# Design review: a helical minibinder against RimI

This site on the ribosomal protein S18 acetylase RimI, from Actinomycetes, posed a mixed chemical problem: a leucine and a tryptophan lay among acidic and small polar residues, so a binder had to cover nonpolar surface while accommodating nearby charges. Nothing was tested at the bench; structures and outcomes alike were computed.

Target sequence: MTVTVGTAGLWEAEQLADVAAVTFPLACPPGSTRESIDAFVAEVLSHERFGEYLSDPGRTILAAREDDSVVGYAMLIHGDPADQAIAAAVTHSPTMELSKLYVLPGHHGGHVARELMAAVLDHASTTGCAGVWLGVNQENVRAQRFYAKNGFEVVGTKTFTVGTEVHDDFVMERAV

Starting binder: MKMTFKEKLKFYLGEFKATMKAIEESGASKKTKKALKEKAKEEANAILLQVHEENREEKRRQQ

Predicted structure:
């Protein structure tokens, strides 16, 4: 299987939203309600919102593709964190947030995730960042292990809201 | 007649999809189809970005 990773284009907004609608619910922790998940997908991960993200100069979306089909994506947010608690926890500047990293389910998912992470780190390095940070749900041990294998370490905590539900995240960071 | 933001998006995405289909159905070599598809993607991205930028500017004026 050959997967390529590159910057997503606006022509892919619908595909990205479709991937997000499939992948986001699968990554939600126990205790998430269907109502909260559906609201988040509709309000944050819609086709229109992905068009906004793709056209936002403060964001970069990397798409993992098999031919022209998007099978995963990563979203990067440029700049130092606006949240003061996160800003106090991260130690590298300039920095970049890895806001989202999702891969469609299947037996190739680990390979796709590794290719996406490599592209994330390369993008951060070539744009002049000293590090990358992310939030990951404290109950999502699988994701935490993946990030640890990629050199991320816990440096703090934060909250993340899905609909009306508030979740506790670790803040993880690595140097680039 | 002035198209809305959503009508512009639908129109240009439709034009892009038609162009991609025409390239795929052509008798061109795989290398040529790849190059034409990449050019079509670049052009679609540029016009769609302009549509988004115009929409953001219009929303700013309505405030």
């Amino acid at each position: 299987m050959t997967v390529t990773v590159g910057t997503a284009g606006l022509w892919e907004a619908e595909q990205l939203a479709d991937v997000a609608a499939v992948t986001f619910p699968l990554a939600c922790p126990p205790g998430s309600t269907r109502e909260s998940i559906d609201a988040f997908v509709a309000e944050v991960l819609s086709h229109e919102r992905f068009g906004e993200y793709l056209s936002d100069p403060g964001r970069t979306i990397l798409a993992a593709r098999e031919d022209d089909s998007v099978v995963g994506y990563a979203m990067l947010i440029h700049g130092d964190p606006a949240d003061q608690a996160i800003a106090a926890a991260v130690t590298h500047s300039p920095t970049m947030e890895l806001s989202k990293l999702y891969v469609l389910p299947g037996h190739h998912g680990g390979h796709v995730a590794r290719e996406l992470m490599a592209a994330v780190l390369d993008h951060a390095s070539t744009t002049g960042c000293a590090g990358v940070w992310l939030g990951v749900n404290q109950e999502n041990v699988r994701a935490q292990r993946f990030y640890a294998k990629n050199g991320f370490e816990v440096v703090g905590t934060k909250t993340f809201t899905v609909g009306t539900e508030v979740h506790d995240d670790f803040v993880m960071e690595r140097a680039v | 007649m002035k198209m809305t933001f959503k009508e512009k998006l639908k129109f240009y995405l439709g034009e892009f999809k038609a162009t991609m289909k025409a390239i795929e159905e052509s008798g061109a070599s795989k290398k040529t189809k790849k190059a034409l598809k990449e050019k079509a993607k670049e052009e679609a991205n540029a016009i769609l970005l302009q549509v988004h930028e115009e929409n953001r500017e219009e929303k700013r004026r309505q405030q």

Each mutant was made from, and compared with, the reference, meaning the best design up to that point. Mutations were carried forward only when a mutant became the reference. Residues belong to the binder unless marked as the target's.

## Mutant 1

The mutation was N to Q at position 45, in helix 2, where N45 hydrogen-bonded to the backbone of target L10 and lay against target W11. The mutant was predicted to bind far more loosely. Q45 kept both contacts and added packing with target L10, but R56 lost its hydrogen bond to the backbone of target S55. The longer side chain may have shifted the helix.

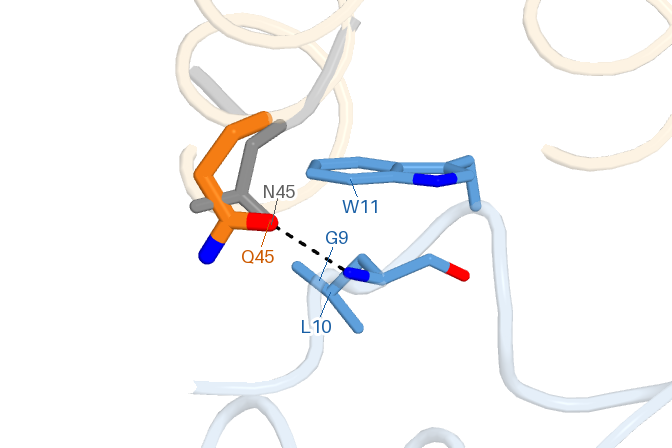
N to Q at position 45 beside target G9, L10 and W11, with the old side chain gray, the new one orange and target residues blue. These views use one predicted model apiece and draw its polar contacts as dashes; the text goes by what most predictions agree on, which may be fewer bonds.

## Mutant 2

This mutant combined K to R at position 6, K to L at 17 and R to K at 56. The helix 1 lysines formed salt bridges with target E48 and E14 respectively, while R56, in helix 2, hydrogen-bonded to target S55. The set greatly weakened predicted affinity. No reliable binding pose emerged; removing the charge facing target E14 was one possible cause.

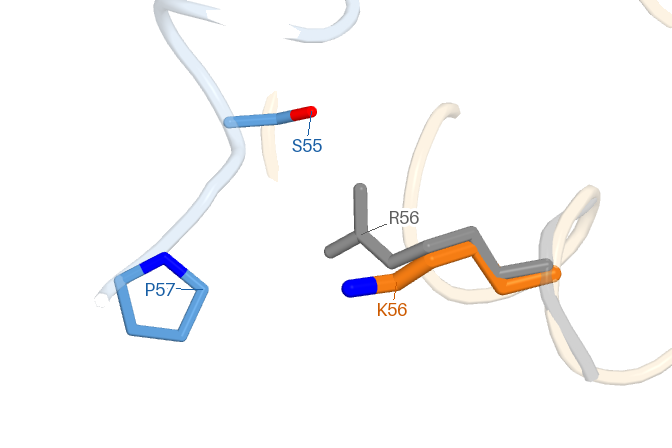
R to K at position 56, overlaid on the reference pose, near target S55 and P57.

## Mutant 3

F to L at position 16, in helix 1, accompanied L to M at 48, in helix 2. F16 had rested on target W11, and L48 on target L10. With these mutations, the modelled grip was much worse. The binder could not be placed with confidence, perhaps because this patch required shape as well as hydrophobicity.

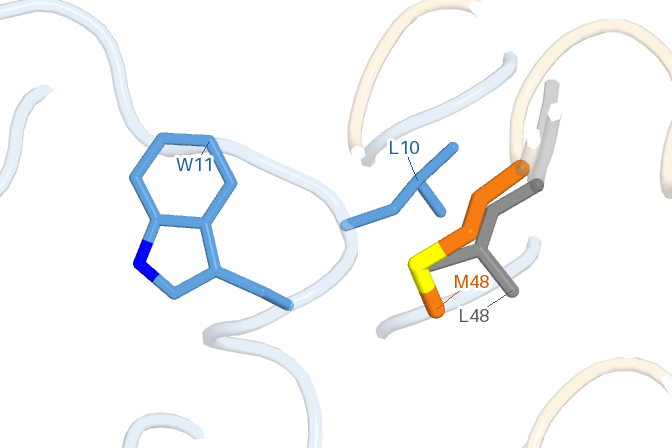
L to M at position 48 beside target L10 and W11.

## Mutant 4

F to V at position 16 and R to K at 56 altered the residues touching target W11 and S55 respectively. When they were introduced, predicted binding was sharply weakened. The docking was uncertain, although either shorter side chain might have fallen short of its partner.

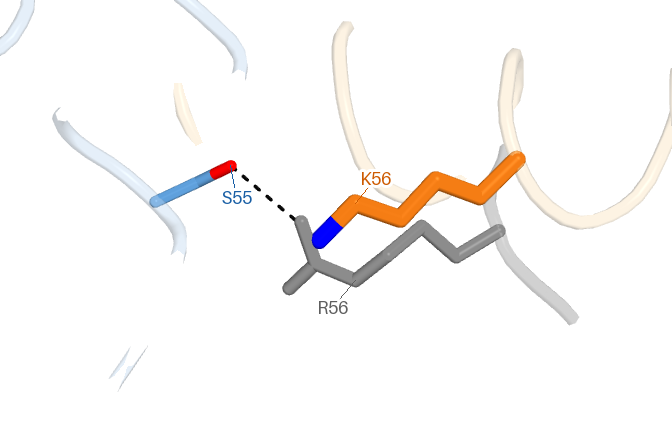
R to K at position 56 beside target S55.

## Mutant 5

H to S at position 52 came with R to N at 56. In helix 2, H52 had touched target L10, G51 and S55, and R56 had bonded to that serine. When the pair went in, computed affinity fell steeply. No dependable complex was found; shrinking both residues plausibly left this end of the helix unsupported.

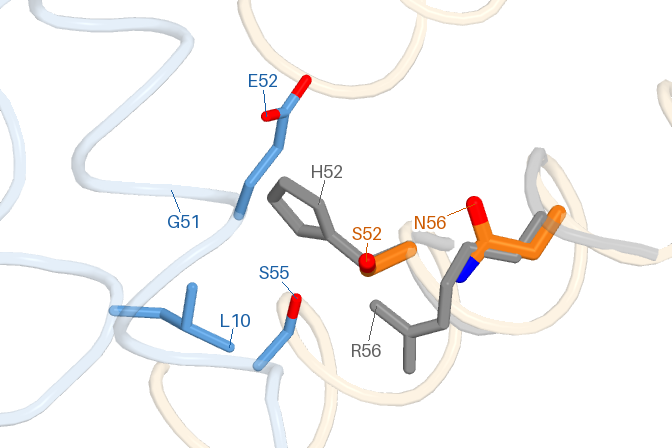
H to S at position 52 and R to N at 56, overlaid on the reference pose, near target L10, G51, E52 and S55.

## Mutant 6

The mutations were L to Y at position 13, K to R at 41 and N to Q at 45. L13, in helix 1, only grazed target L10, W11 and H47. In helix 2, K41 paired with target D68, N45 bonded to the target L10 backbone, and both touched target W11. Predicted engagement was enhanced, and this mutant became the reference.

Y13 packed against target W11 and H47, R41 kept the lysine's contacts, and Q45 added packing with target L10. F5 reached target E48, while H52 lost target L10 and R56 its backbone hydrogen bond. Since Q45 alone had fared badly, the benefit probably arose from Y13, R41 or the combination.

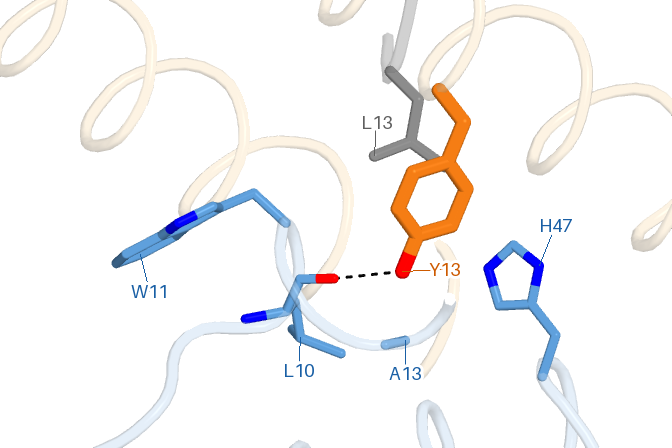
L to Y at position 13 among target L10, W11, A13 and H47.

## Mutant 7

R to A at position 41 was paired with L to A at 49, in helix 2. R41 had contacted target W11 and D68, and L49 target L10 and S55. The mutant was predicted to bind much more loosely. Its position was unresolved, but alanine could form no salt bridge and presumably covered too little surface.

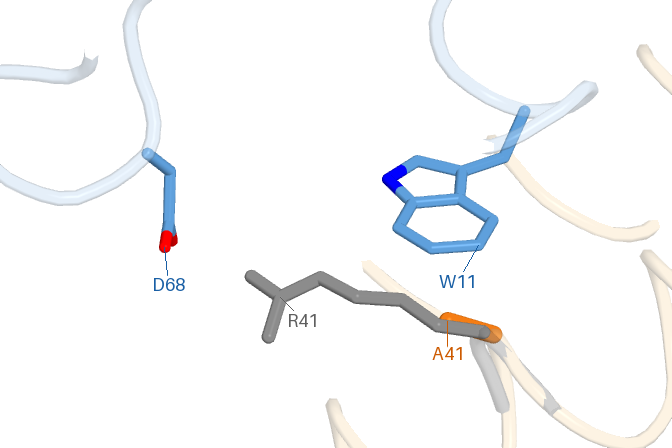
R to A at position 41, overlaid on the reference pose, near target W11 and D68.

## Mutant 8

This mutant carried F to Y at position 5, R to A at 41 and K to E at 59. F5, in helix 1, lay against target E48, R41 joined target W11 and D68, and K59, in helix 2, brushed target E52. The trio severely weakened computed affinity. No trustworthy pose resulted; losing two positive charges and adding a negative one probably suited this acidic surface poorly.

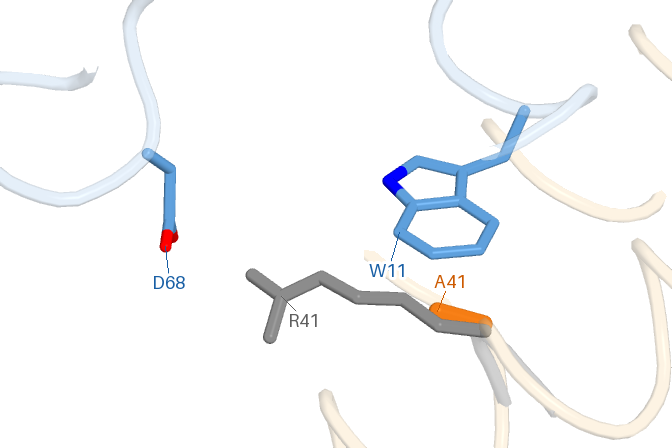
R to A at position 41, superimposed on the reference pose, with target W11 and D68.

## Mutant 9

K to R at position 6 changed a residue that, in this reference, scarcely reached target E48. With it, the binder was predicted to grip worse. R6 nevertheless formed a salt bridge with target E48, so the contacts did not explain the result.

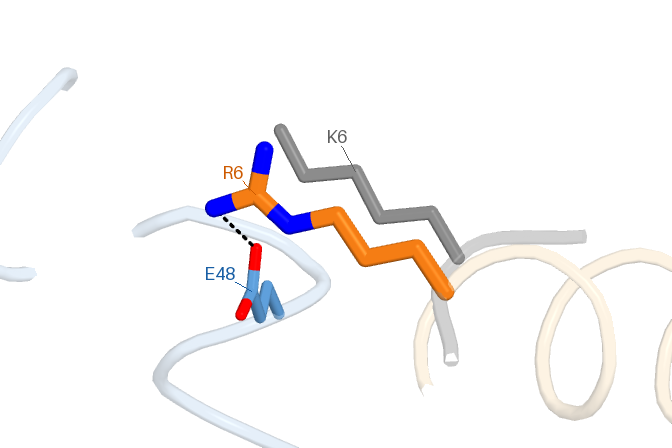
K to R at position 6 beside target E48.

## Mutant 10

R to K at position 41 restored the original residue where arginine contacted target W11 and D68. When it was introduced, modelled binding was weakened. K41 kept both contacts, but K37 lost its salt bridge to target D68, and the like-charged E38 came close to that aspartate. Y13 also lost packing with target W11, and F5 with target E48, although R56 regained its backbone bond. Arginine's broad guanidinium group may have held the surrounding interface in better register.

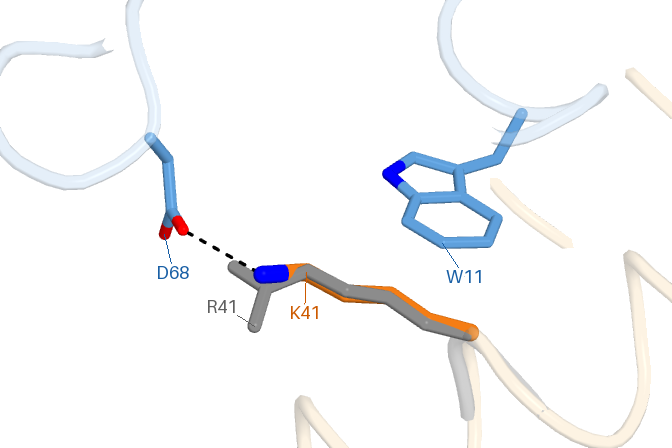
R to K at position 41 beside target W11 and D68.

## Mutant 11

F to Y at position 16 came with K to R at 17. F16 had leaned on target W11, and K17 had paired with target E14. When both went in, predicted affinity rose, making this the reference. Y16 stayed against target W11, R17 hardly touched target E14, R56 recovered its bond to the target S55 backbone, and F5 left target E48. These contacts offered no clear explanation, and neither mutation was tested alone.

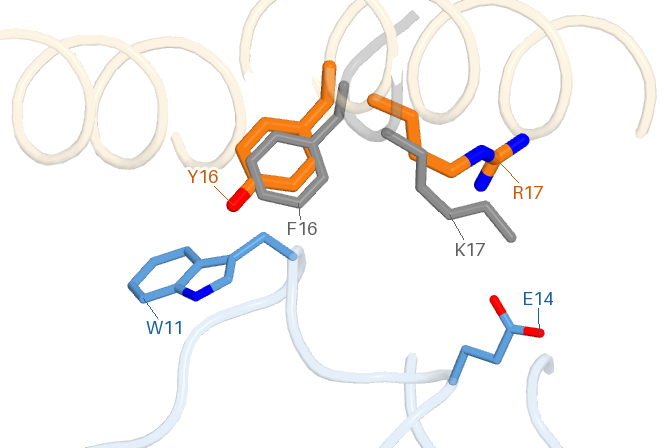
F to Y at position 16 and K to R at 17 beside target W11 and E14.

## Mutant 12

The mutations were Y to Q at position 13, L to V at 49 and R to K at 56. Y13 now bonded to the target L10 backbone and touched target L10 and W11; L49 touched target L10 and S55; R56 bonded to the target S55 backbone. Expected engagement was heavily impaired. Q13 kept the hydrogen bond without the packing, and V49, K56 and H52 all lost their hold on target S55. K37 packed against target D68, but acidic E24 also approached it. Reduced packing and charge repulsion may both have contributed.

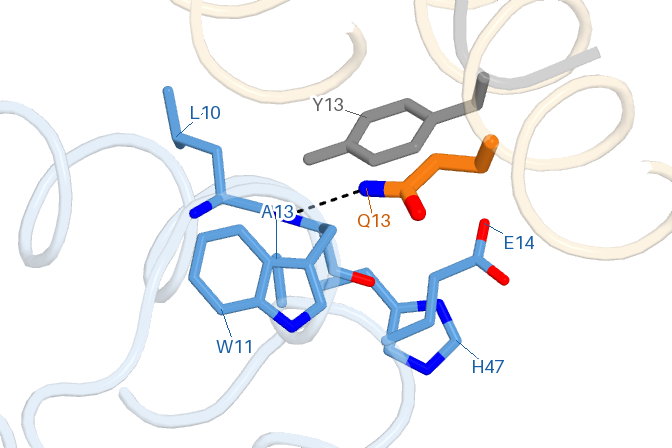
Y to Q at position 13 among target L10, W11, A13, E14 and H47.

## Mutant 13

R to I at position 41, Q to Y at 45 and L to V at 48 changed three residues that together covered target L10, W11 and D68. The mutant was predicted to bind far more loosely. No convincing arrangement emerged, possibly because the charge facing target D68 and the amide facing the target backbone were both gone.

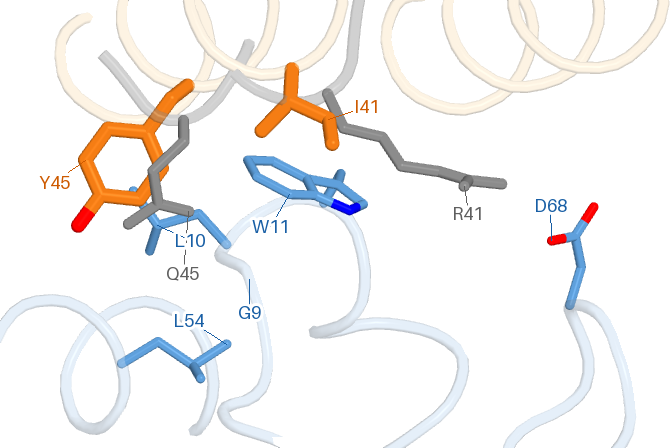
Q to Y at position 45 and R to I at 41 near target G9, L10, W11, L54 and D68.

## Mutant 14

L to S at position 48 replaced a side chain resting on target L10. This mutation greatly weakened predicted affinity. The binder could no longer be placed reliably, suggesting that small, polar serine could not replace the leucine-to-leucine packing.

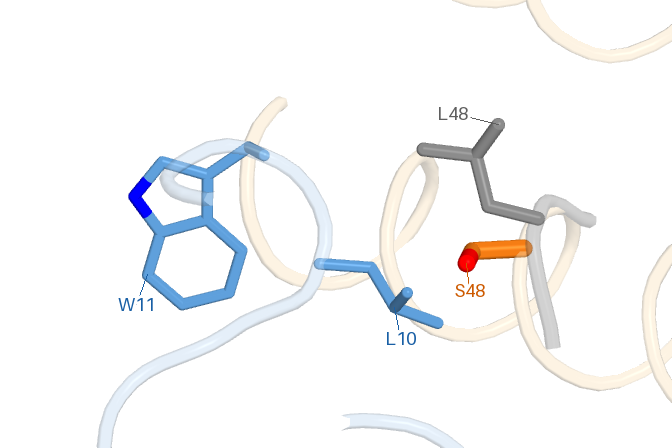
L to S at position 48, overlaid on the reference pose, near target L10 and W11.

## Mutant 15

This mutant combined Q to L at position 45, H to Y at 52 and R to E at 56. Q45 and R56 had bonded to the backbones of target L10 and S55 respectively, while H52 touched target L10, G51 and S55. With all three, the computed grip was far worse. The pose was uncertain, but neither leucine nor glutamate would be expected to donate those hydrogen bonds.

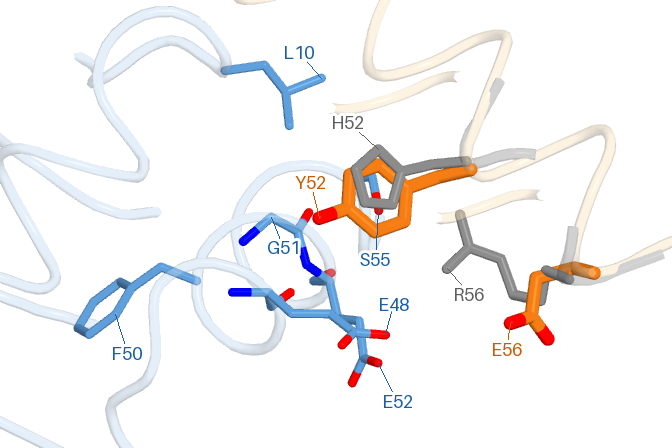
H to Y at position 52 and R to E at 56, overlaid on the reference pose, near target L10, E48, G51, E52 and S55.

## Mutant 16

Y to D at position 16 accompanied H to K at 52. Y16 had covered target W11, and H52 target L10, G51 and S55. When these were introduced, predicted binding was greatly weakened. No well-defined complex resulted; exchanging two rings for charged side chains probably sacrificed packing.

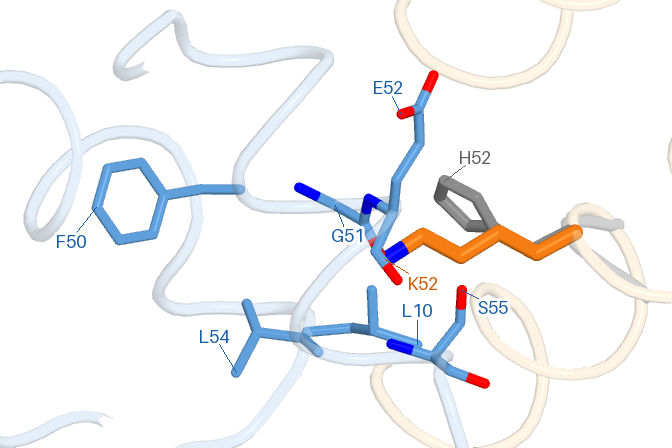
H to K at position 52, overlaid on the reference pose, near target L10, G51, E52 and S55.

## Mutant 17

H to Y at position 52 was made alone, where histidine met target L10, G51 and S55. When it went in, predicted affinity rose, and the mutant became the reference. Y52 kept those contacts, added target E52 and hydrogen-bonded to the backbone of target E48, while F5 again packed against that glutamate. The larger ring and its hydroxyl likely reached farther, which suggested that mutant 15 had suffered from its other mutations.

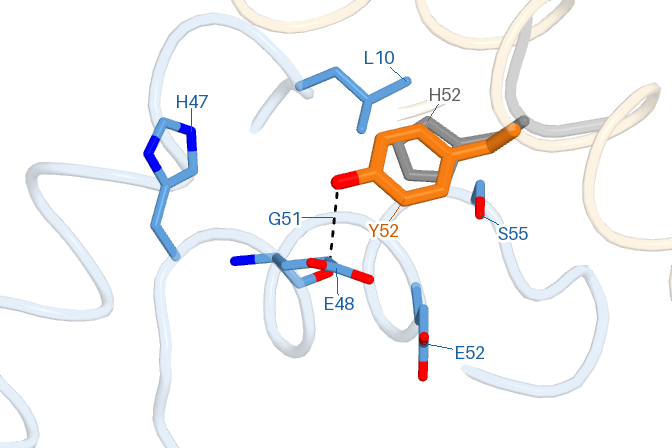
H to Y at position 52 among target L10, H47, E48, G51, E52 and S55.

## The resulting design

Mutant 17 was the best overall, predicted to bind far better than the start. It carried Y13, Y16, R17, R41, Q45 and Y52.

Final binder: MKMTFKEKLKFYYGEYRATMKAIEESGASKKTKKALKEKAREEAQAILLQVYEENREEKRRQQ

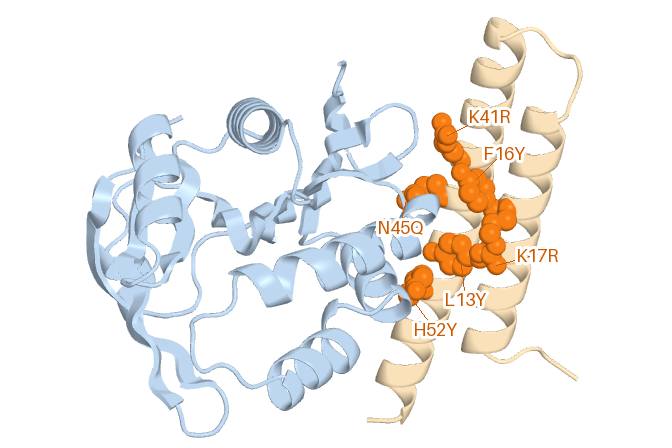
The whole final complex, with the target pale blue, the binder pale orange and side chains that differ from the start as orange spheres.

## What the target wanted

The predictions favored substantial side chains around target L10 and W11: tyrosines at 13 and 16, and leucines at 48 and 49. Single mutations supported leucine over serine at 48, arginine over lysine at 41 beside target W11 and D68, and tyrosine over histidine at 52 above target G51. An amide at 45 bonded to the target L10 backbone, though glutamine was favored only alongside Y13 and R41. Arginine at 56 held target S55, and every mutant replacing it fared badly, always with other mutations present.

Around this core, K6, R17 and K37 paired with target E48, E14 and D68 respectively in the final model. The predictions argued against shrinking the packing residues, removing the hydrogen-bond donors or making the binding face more acidic. An added contact was no guarantee, since arginine at 6 gained a salt bridge yet lowered predicted affinity.